User: The target is the divalent-cation tolerance protein CutA from Alphaproteobacteria.

Target sequence: MSDIAIVHATFASSEEAETIGRRMVEERIAACVNLLGPCTSIYRWQGKVETATEHRALFKTTPQLARELADQIAALHGYDLPVIEIWPAAAGDAVAGWIDDSTR

Starting antibody Fv, numbered sequentially along each chain: VH: EVQLVQSGAEVKKPGSSVKVSCKASGGTFSKSEVSWVRQAPGQGLEWMGGIIPILDFINYAQKFQGRVTITADESTSTAYMELSSLRSEDTAVYYCARFPKGPNLPDITSWGQGTLVTVSS VL: NFMLTQPHSVSESPGKTVTISCTRSSGSIRGNPVYWYQQRPGSAPTTVIYRNSNRPSGVPDRFSGSIDSSSNSASLTISGLKTEDEADYYCQSRDVSVQRVVFGGGTKLTVL

Computed backbone of the complex, before any changes:
Amino acid sequence: MSDIAIVHATFASSEEAETIGRRMVEERIAACVNLLGPCTSIYRWQGKVETATEHRALFKTTPQLARELADQIAALHGYDLPVIEIWPAAAGDAVAGWIDDSTR
Amino acid sequence: EVQLVQSGAEVKKPGSSVKVSCKASGGTFSKSEVSWVRQAPGQGLEWMGGIIPILDFINYAQKFQGRVTITADESTSTAYMELSSLRSEDTAVYYCARFPKGPNLPDITSWGQGTLVTVSS
Amino acid sequence: NFMLTQPHSVSESPGKTVTISCTRSSGSIRGNPVYWYQQRPGSAPTTVIYRNSNRPSGVPDRFSGSIDSSSNSASLTISGLKTEDEADYYCQSRDVSVQRVVFGGGTKLTVL
């Protein structure tokens, strides 16, 4: 088992998630992205609890690139305060090697 | 607060093209969705398409696919809409609008002042 | 594709309350926030409600918005009607999966 990083983000639309996801893979900051589809988000805004549909993505990268990946997703993201999380993870040595080979 | 200022009214002949500009000030242009909405005389609002400049992501309403071209110039904070093969039914006021995206944006929709395009022989 | 259906017109007396409906034909209104615009003749639309129930700065608190998941509809409510509220009102929502924007057909409000 070898260390990898997962970056999780939510987006306003599936098209935003796909466009940003594709760019991060093309720029080799992520090895891949999984577009998880819609979720129901419940959150507090200006004293009210609101509900909306958002779209989730999981990006897989190296621990070394995780912060840069998160920063670049935030730079492209349409939200003023995007929720972008880094999850440390482990994968089999072959998968971690493929992630290394697919990223900068 | 975002302000949107559009180019002036135009009179065009059938079969020609029109290009309307929309300059944004006071806010983030590159991350915003800039849309084009038209309103024919006595009619309702009709979405034509939109662009997210930083992503270069462009989506067109099916009705206008093939006739409309939407672009943006981030250096001047200006979006453009070009409608080709004009017909008399394209006579309308054309608005640009910046629609807010997603639940944690504090922004409201901003509307340009509108650009009257008249298509007549 | 979906449609937003509004009544063509509504009328009510000054000081009274009016409610303008906006019914979504498919897909859930709950996950697709609704915006309301006021348009006076010869003017661009202005926002009176954003994301279902929020008022922009400068919009009187007699304007309120709500949604009802069971009827798949949104409502704009204007209490204490004034003659200045006479305008066309449009609801708007989107299909968040494909970035499509849809407007209701508009409602003419007359204050008698």

Model: All structures and outcomes here come from computational prediction rather than measurement.

User: What happens with leucine in place of heavy-chain Lys31 and methionine in place of heavy-chain Asn104?

Model: Lys31 hydrogen-bonds to the target backbone at Ala74, Ala75 and His77. Asn104 rests against target Tyr79 and Leu81 and bonds to the latter's backbone. Predicted affinity is lower, so the starting design remains the incumbent, the best so far. The variant cannot be placed reliably, but neither new side chain can donate those hydrogen bonds, which may explain the loss.

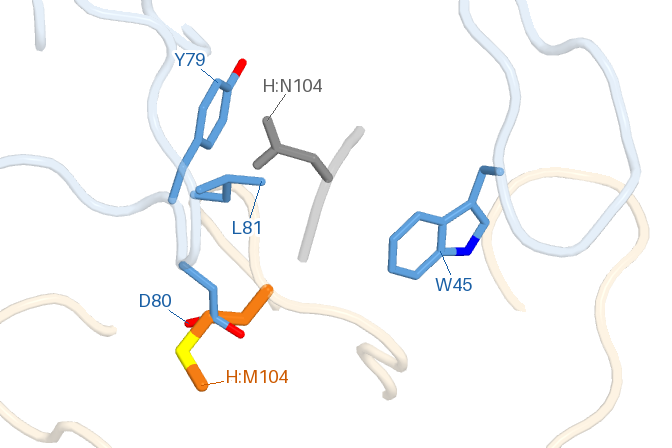
Methionine (orange) in place of heavy-chain Asn104 (gray), overlaid on the earlier design's pose, with target Trp45, Tyr79, Asp80 and Leu81 (blue). Here and below, any dashes link polar atoms that lie close in one sampled model; the text follows the consensus of the predictions, so the two can differ.

User: How about lysine in place of heavy-chain Leu105 and aspartate in place of light-chain Gln99?

Model: Leu105 lies against target Gly78, Tyr79 and Asp80, while Gln99 contacts target Ser13 and Glu15. The modelled interface improves, and this variant becomes the incumbent. Lys105 forms a salt bridge with Asp80. Asp99 still touches Ser13 but brings a like charge near Glu15. The salt bridge plausibly outweighs that repulsion, though neither substitution is tested alone.

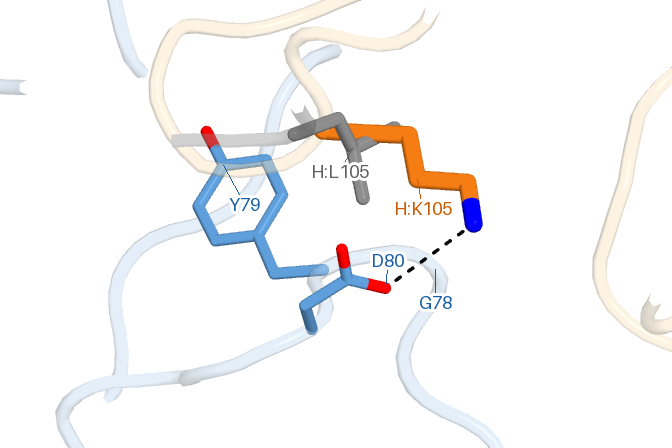
Lysine in place of heavy-chain Leu105, with target Gly78, Tyr79 and Asp80.

User: And tyrosine in place of light-chain Arg94, with serine in place of light-chain Val96?

Model: Both sit in CDR-L3, where Arg94 has no consistent target contact and Val96 leans on target Thr53. This variant is predicted to bind much more tightly, and both substitutions carry forward.

Tyr94 only grazes target Ala12 and Ser13. Ser96 hydrogen-bonds to target His55 through both side chain and backbone, and its backbone pairs with that of target Ser14. Heavy-chain Lys105 and Asp107 also gain contacts with target Trp45, although the Asp80 salt bridge does not persist. A small polar serine may let the loop settle closer, but removing the arginine could matter too.

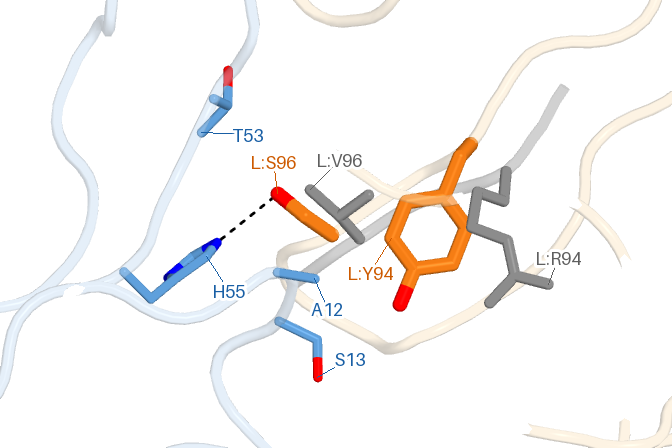
Serine and tyrosine in place of light-chain Val96 and Arg94, with target Ala12, Ser13, Thr53 and His55.

User: What about histidine in place of heavy-chain Leu55 and serine in place of heavy-chain Lys105?

Model: Leu55 nestles against Thr19, Ile20 and Leu76 on the target's helices, and Lys105 lies on target Trp45. Predicted affinity is far lower, so the incumbent stays. No dependable binding arrangement emerges. Histidine is probably too polar for that largely hydrophobic patch, and serine may be too short to reach the tryptophan.

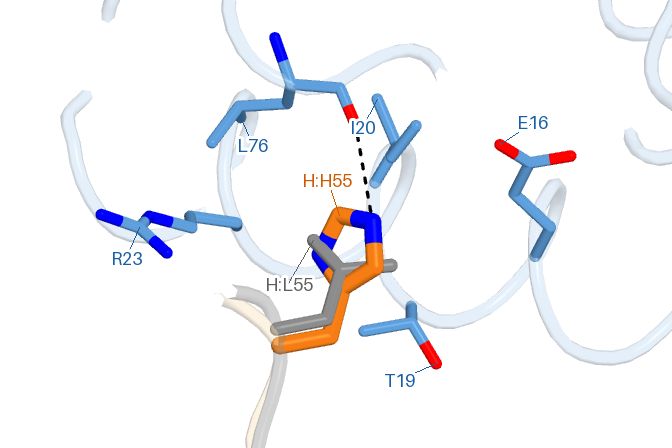
Histidine in place of heavy-chain Leu55, with target Thr19, Ile20, Arg23 and Leu76.

User: Suppose the heavy chain has glutamine in place of Lys31 and proline in place of Leu55?

Model: Lys31 now bonds to the target backbone at Ala74 and His77. Leu55, besides covering its patch, hydrogen-bonds through its backbone to target Arg23. The pair is expected to reduce affinity greatly and is dropped. The new contacts are too uncertain to describe. Proline could distort CDR-H2, while glutamine lacks the positive charge that suits carbonyls at a helix's end.

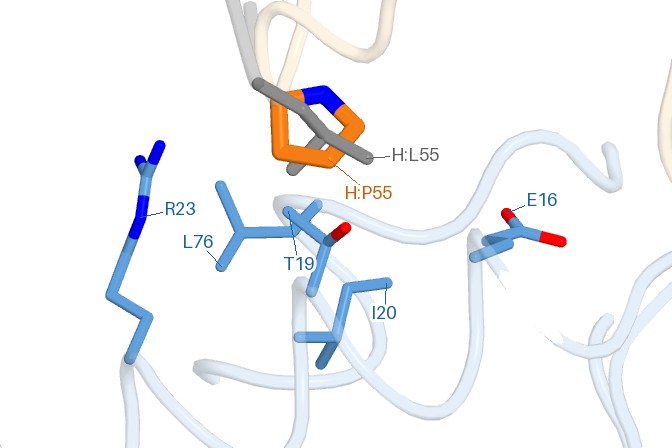
Proline in place of heavy-chain Leu55, overlaid on the earlier design's pose, with target Thr19, Ile20, Arg23 and Leu76.

User: What follows from histidine in place of heavy-chain Asn104 and proline in place of light-chain Asp99?

Model: In the incumbent, Asn104 bonds to the target backbone at Gly78 and Asp80 and touches Tyr79 between them. Asp99 rests on target Glu15. The modelled interface deteriorates sharply, and the incumbent holds. His104 keeps the Tyr79 contact but loses the hydrogen bonds, suggesting that its ring cannot stand in for the amide. Pro99 still touches Glu15, though it may constrain its loop unfavorably.

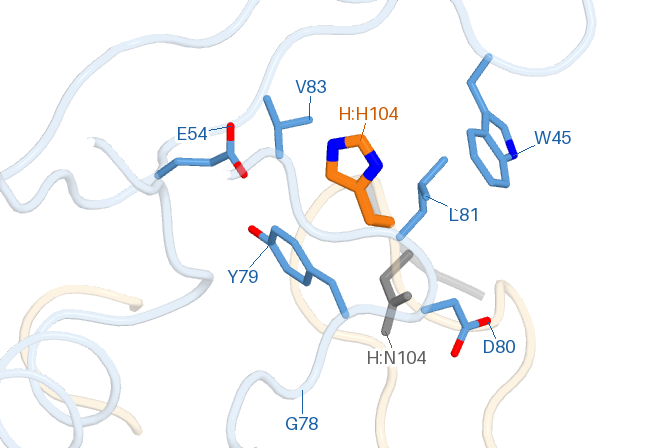
Histidine in place of heavy-chain Asn104, with target Gly78, Tyr79, Asp80 and Leu81.

User: How does phenylalanine in place of heavy-chain Pro103 fare alongside aspartate in place of light-chain Pro33?

Model: Pro103 fits among target Tyr43, Trp45, Glu54 and Tyr79, and Pro33 meets target Glu50. The variant is predicted to bind far more weakly and is set aside. Phe103 loses Trp45 while keeping the other neighbors, and Asp33 merely skims target Thr51 to Thr53. Both loops may miss proline's rigidity, and aspartate is probably a poor neighbor for the acidic Glu50.

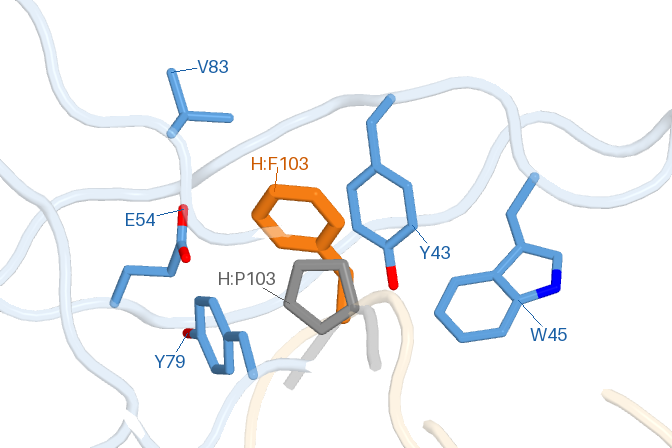
Phenylalanine in place of heavy-chain Pro103, with target Tyr43, Trp45, Glu54 and Tyr79.

User: And leucine in place of heavy-chain Ile54, with aspartate in place of light-chain Asn32?

Model: Ile54 touches target Leu76 and bonds through its backbone to target Arg23. Asn32 brushes target Thr51 to Thr53. Predicted affinity is lower, leaving the incumbent in place. Leu54 retains Leu76 but loses the Arg23 bond, and Asp32 brushes only Thr53. Different branching may shift CDR-H2, and added negative charge may be unwelcome on this acidic surface.

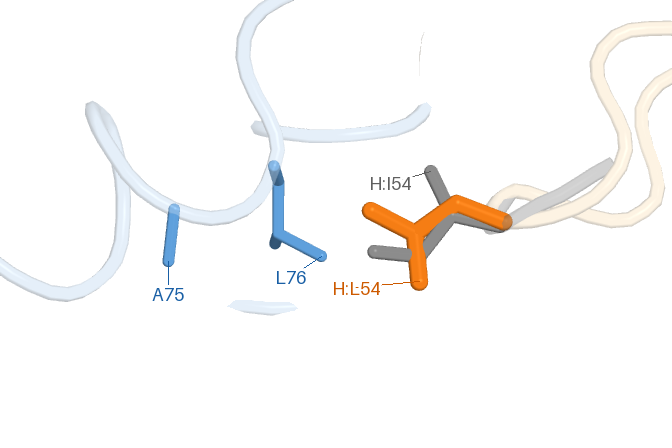
Leucine in place of heavy-chain Ile54, with target Ala75 and Leu76.

User: What if histidine in place of heavy-chain Asn104 comes with tyrosine in place of light-chain Ser53?

Model: Asn104 holds the target backbone around Tyr79, and Ser53 hydrogen-bonds to target Lys48 through side chain and backbone. The modelled interface deteriorates, so neither substitution is kept. His104 again touches Tyr79 without the hydrogen bonds, and Tyr53 makes only glancing contact with Lys48. Both sites appear to suit compact polar groups, though their shares of the loss cannot be separated.

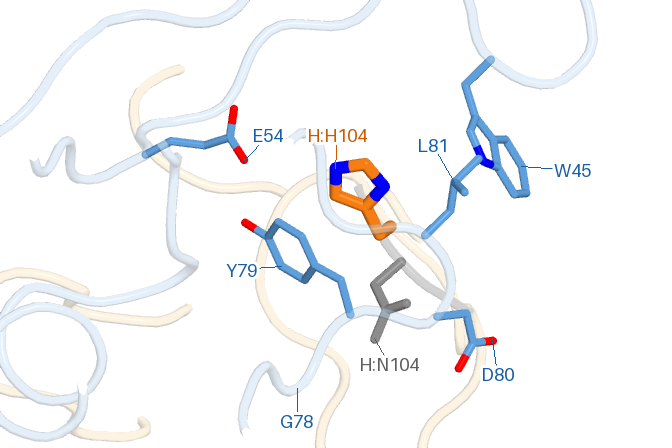
Histidine in place of heavy-chain Asn104, with target Trp45, Gly78, Tyr79 and Asp80.

User: How about methionine in place of heavy-chain Lys31 and lysine in place of light-chain Asn32?

Model: Lys31 bonds to the backbone of target Ala74 and His77, whereas Asn32 has only faint contact around target Ala52. This is expected to reduce affinity substantially, and the incumbent stands. The prediction yields no trustworthy placement. Methionine has roughly lysine's shape without its charged amine, a likely cost. However, each Lys31 replacement has come with another substitution, so its role remains an inference.

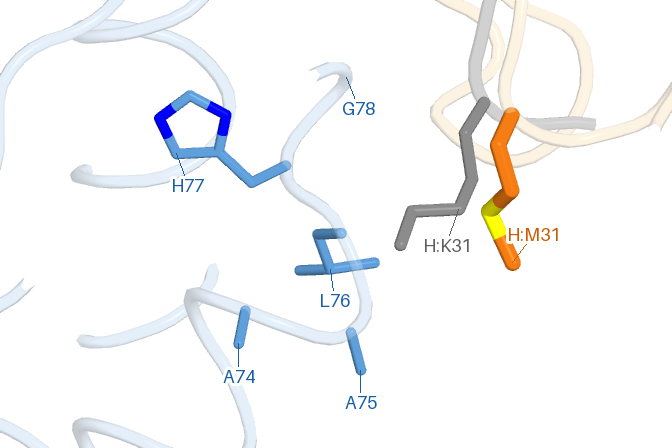
Methionine in place of heavy-chain Lys31, overlaid on the earlier design's pose, with target Ala74, Ala75 and His77.

User: What comes of aspartate in place of heavy-chain Asn104 and leucine in place of light-chain Val98?

Model: Asn104 bonds to the backbone of target Gly78 and Asp80, and Val98 just reaches target Ser14 and Glu15. The variant is predicted to bind more weakly and is not retained. Asp104 bonds to the backbone of target Leu81 instead, and Leu98 has no lasting contact. Aspartate matches asparagine's size, but its side chain cannot donate hydrogen bonds and may be repelled by Asp80.

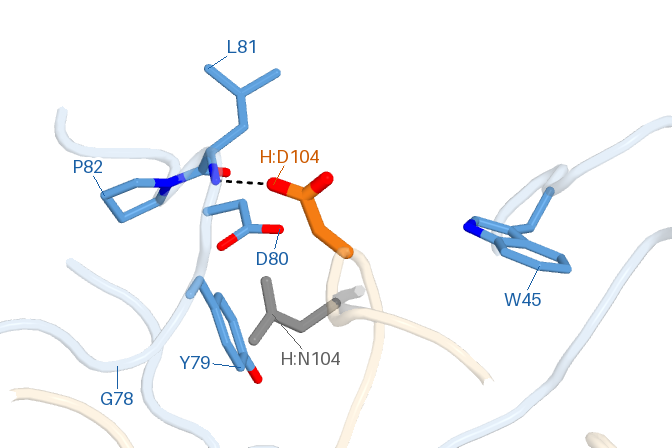
Aspartate in place of heavy-chain Asn104, with target Gly78, Tyr79, Asp80 and Leu81.

User: Suppose the light chain has tryptophan in place of Val98 and threonine in place of Asp99?

Model: Val98 scarcely meets target Ser14 and Glu15, and Asp99 lies against Glu15. Predicted affinity is much lower, so the incumbent remains. Trp98 presses on target Ser13 and Ala52, and Thr99 hydrogen-bonds to Glu15. Yet light-chain Ser96 loses its backbone pairing with Ser14 and its side-chain bond to target His55. The new contacts may displace the loop at the expense of more valuable ones.

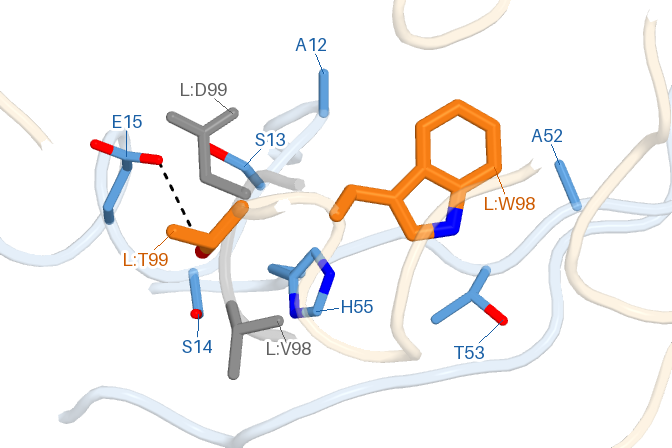
Tryptophan and threonine in place of light-chain Val98 and Asp99, with target Ser13, Glu15, Ala52 and His55.

User: And leucine in place of heavy-chain Phe29, with aspartate in place of light-chain Pro33?

Model: Phe29 has no regular target contact, while Pro33 rests on target Glu50. The modelled interface deteriorates markedly, and the pair is dropped. Leu29 also stays clear of the target, and Asp33 only grazes target Thr51 and Ala52. Another large loss with Asp33 casts suspicion on it, although Phe29 could be supporting CDR-H1 from within.

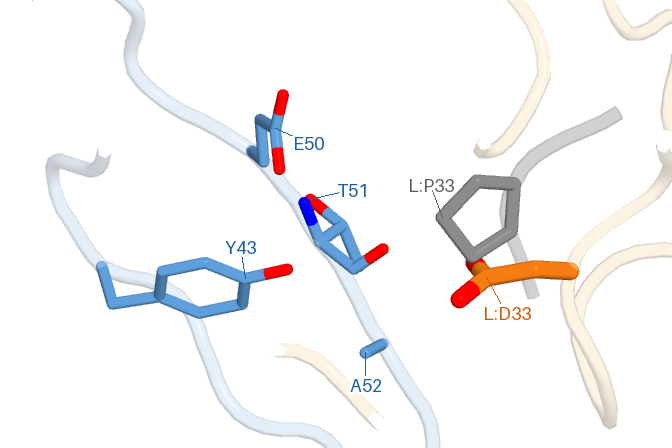
Aspartate in place of light-chain Pro33, with target Tyr43, Glu50, Thr51 and Ala52.

User: What about threonine in place of heavy-chain Leu55 and isoleucine in place of light-chain Ser96?

Model: Leu55 covers target Thr19, Ile20 and Leu76, and Ser96 bonds to target Ser14 and His55. The variant is predicted to bind much more weakly, so the incumbent is unchanged. Its position on the target is unresolved. Threonine probably underfills the hydrophobic patch, while isoleucine removes serine's hydroxyl and restores branched bulk like that of the original valine.

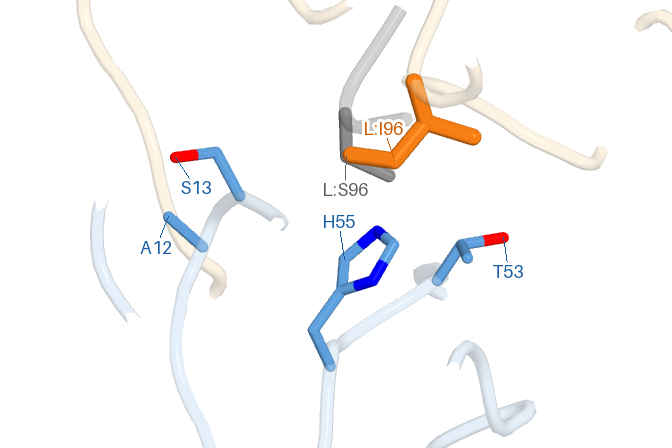
Isoleucine in place of light-chain Ser96, with target Ala12, Ser13, Thr53 and His55.

User: What happens with leucine in place of light-chain Gly31 and glutamine in place of light-chain Ser97?

Model: Both hydrogen-bond through their backbones, Gly31 to target Thr53 and Ser97 to target Ser14. Predicted affinity is about the same, and the incumbent is kept. Leu31 and Gln97 preserve those bonds, which probably explains the tolerance: a backbone contact can survive a new side chain if there is room for it.

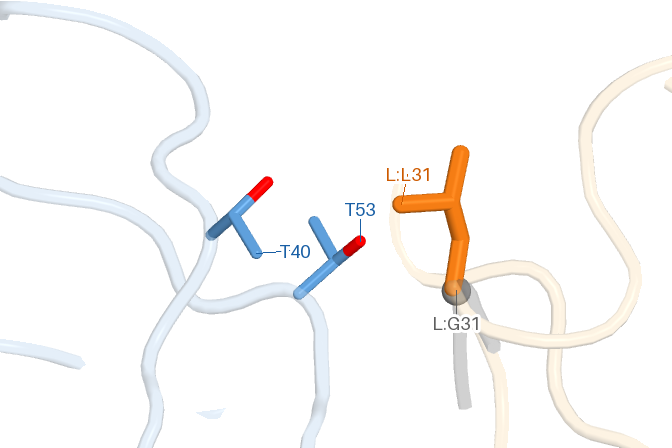
Leucine in place of light-chain Gly31, with target Thr40 and Thr53.

User: Which design ranks highest overall?

Model: It is the variant carrying heavy-chain Lys105 with light-chain Tyr94, Ser96 and Asp99. Its predicted affinity is far higher than the starting design's, with moderate confidence in the modelled interface.

Its sequence: VH: EVQLVQSGAEVKKPGSSVKVSCKASGGTFSKSEVSWVRQAPGQGLEWMGGIIPILDFINYAQKFQGRVTITADESTSTAYMELSSLRSEDTAVYYCARFPKGPNKPDITSWGQGTLVTVSS VL: NFMLTQPHSVSESPGKTVTISCTRSSGSIRGNPVYWYQQRPGSAPTTVIYRNSNRPSGVPDRFSGSIDSSSNSASLTISGLKTEDEADYYCQSYDSSVDRVVFGGGTKLTVL

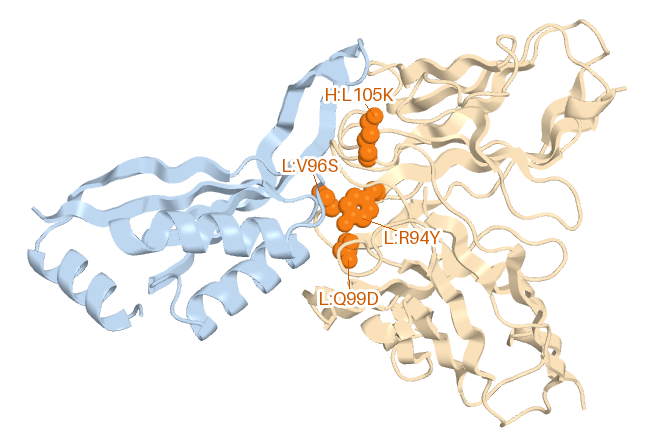
The whole final complex, with the target pale blue, the binder pale orange and side chains that differ from the start as orange spheres.

User: What does this target want from a binder?

Model: The substitutions come in pairs, so preferences at single positions are tentative. In the heavy chain, the predictions favor a positive hydrogen-bond donor at 31 and aliphatic Ile54 and Leu55 against the target's helices. They also favor compact Pro103 among the target's aromatic rings, a neutral amide at 104 for the backbone around target Tyr79, and lysine at 105 near target Trp45 and Asp80.

In the light chain, they favor proline at 33 beside target Glu50 and small hydroxyl side chains at 53 and 96, facing target Lys48 and His55, with Tyr94 accompanying Ser96. Light-chain 31 and 97 work through their backbones and tolerate larger residues.

The predictions argue against polar residues or proline at heavy-chain 55, and against acidic residues at heavy-chain 104 or light-chain 32 and 33. They also disfavor bulky rings that cost existing hydrogen bonds, even when new contacts appear.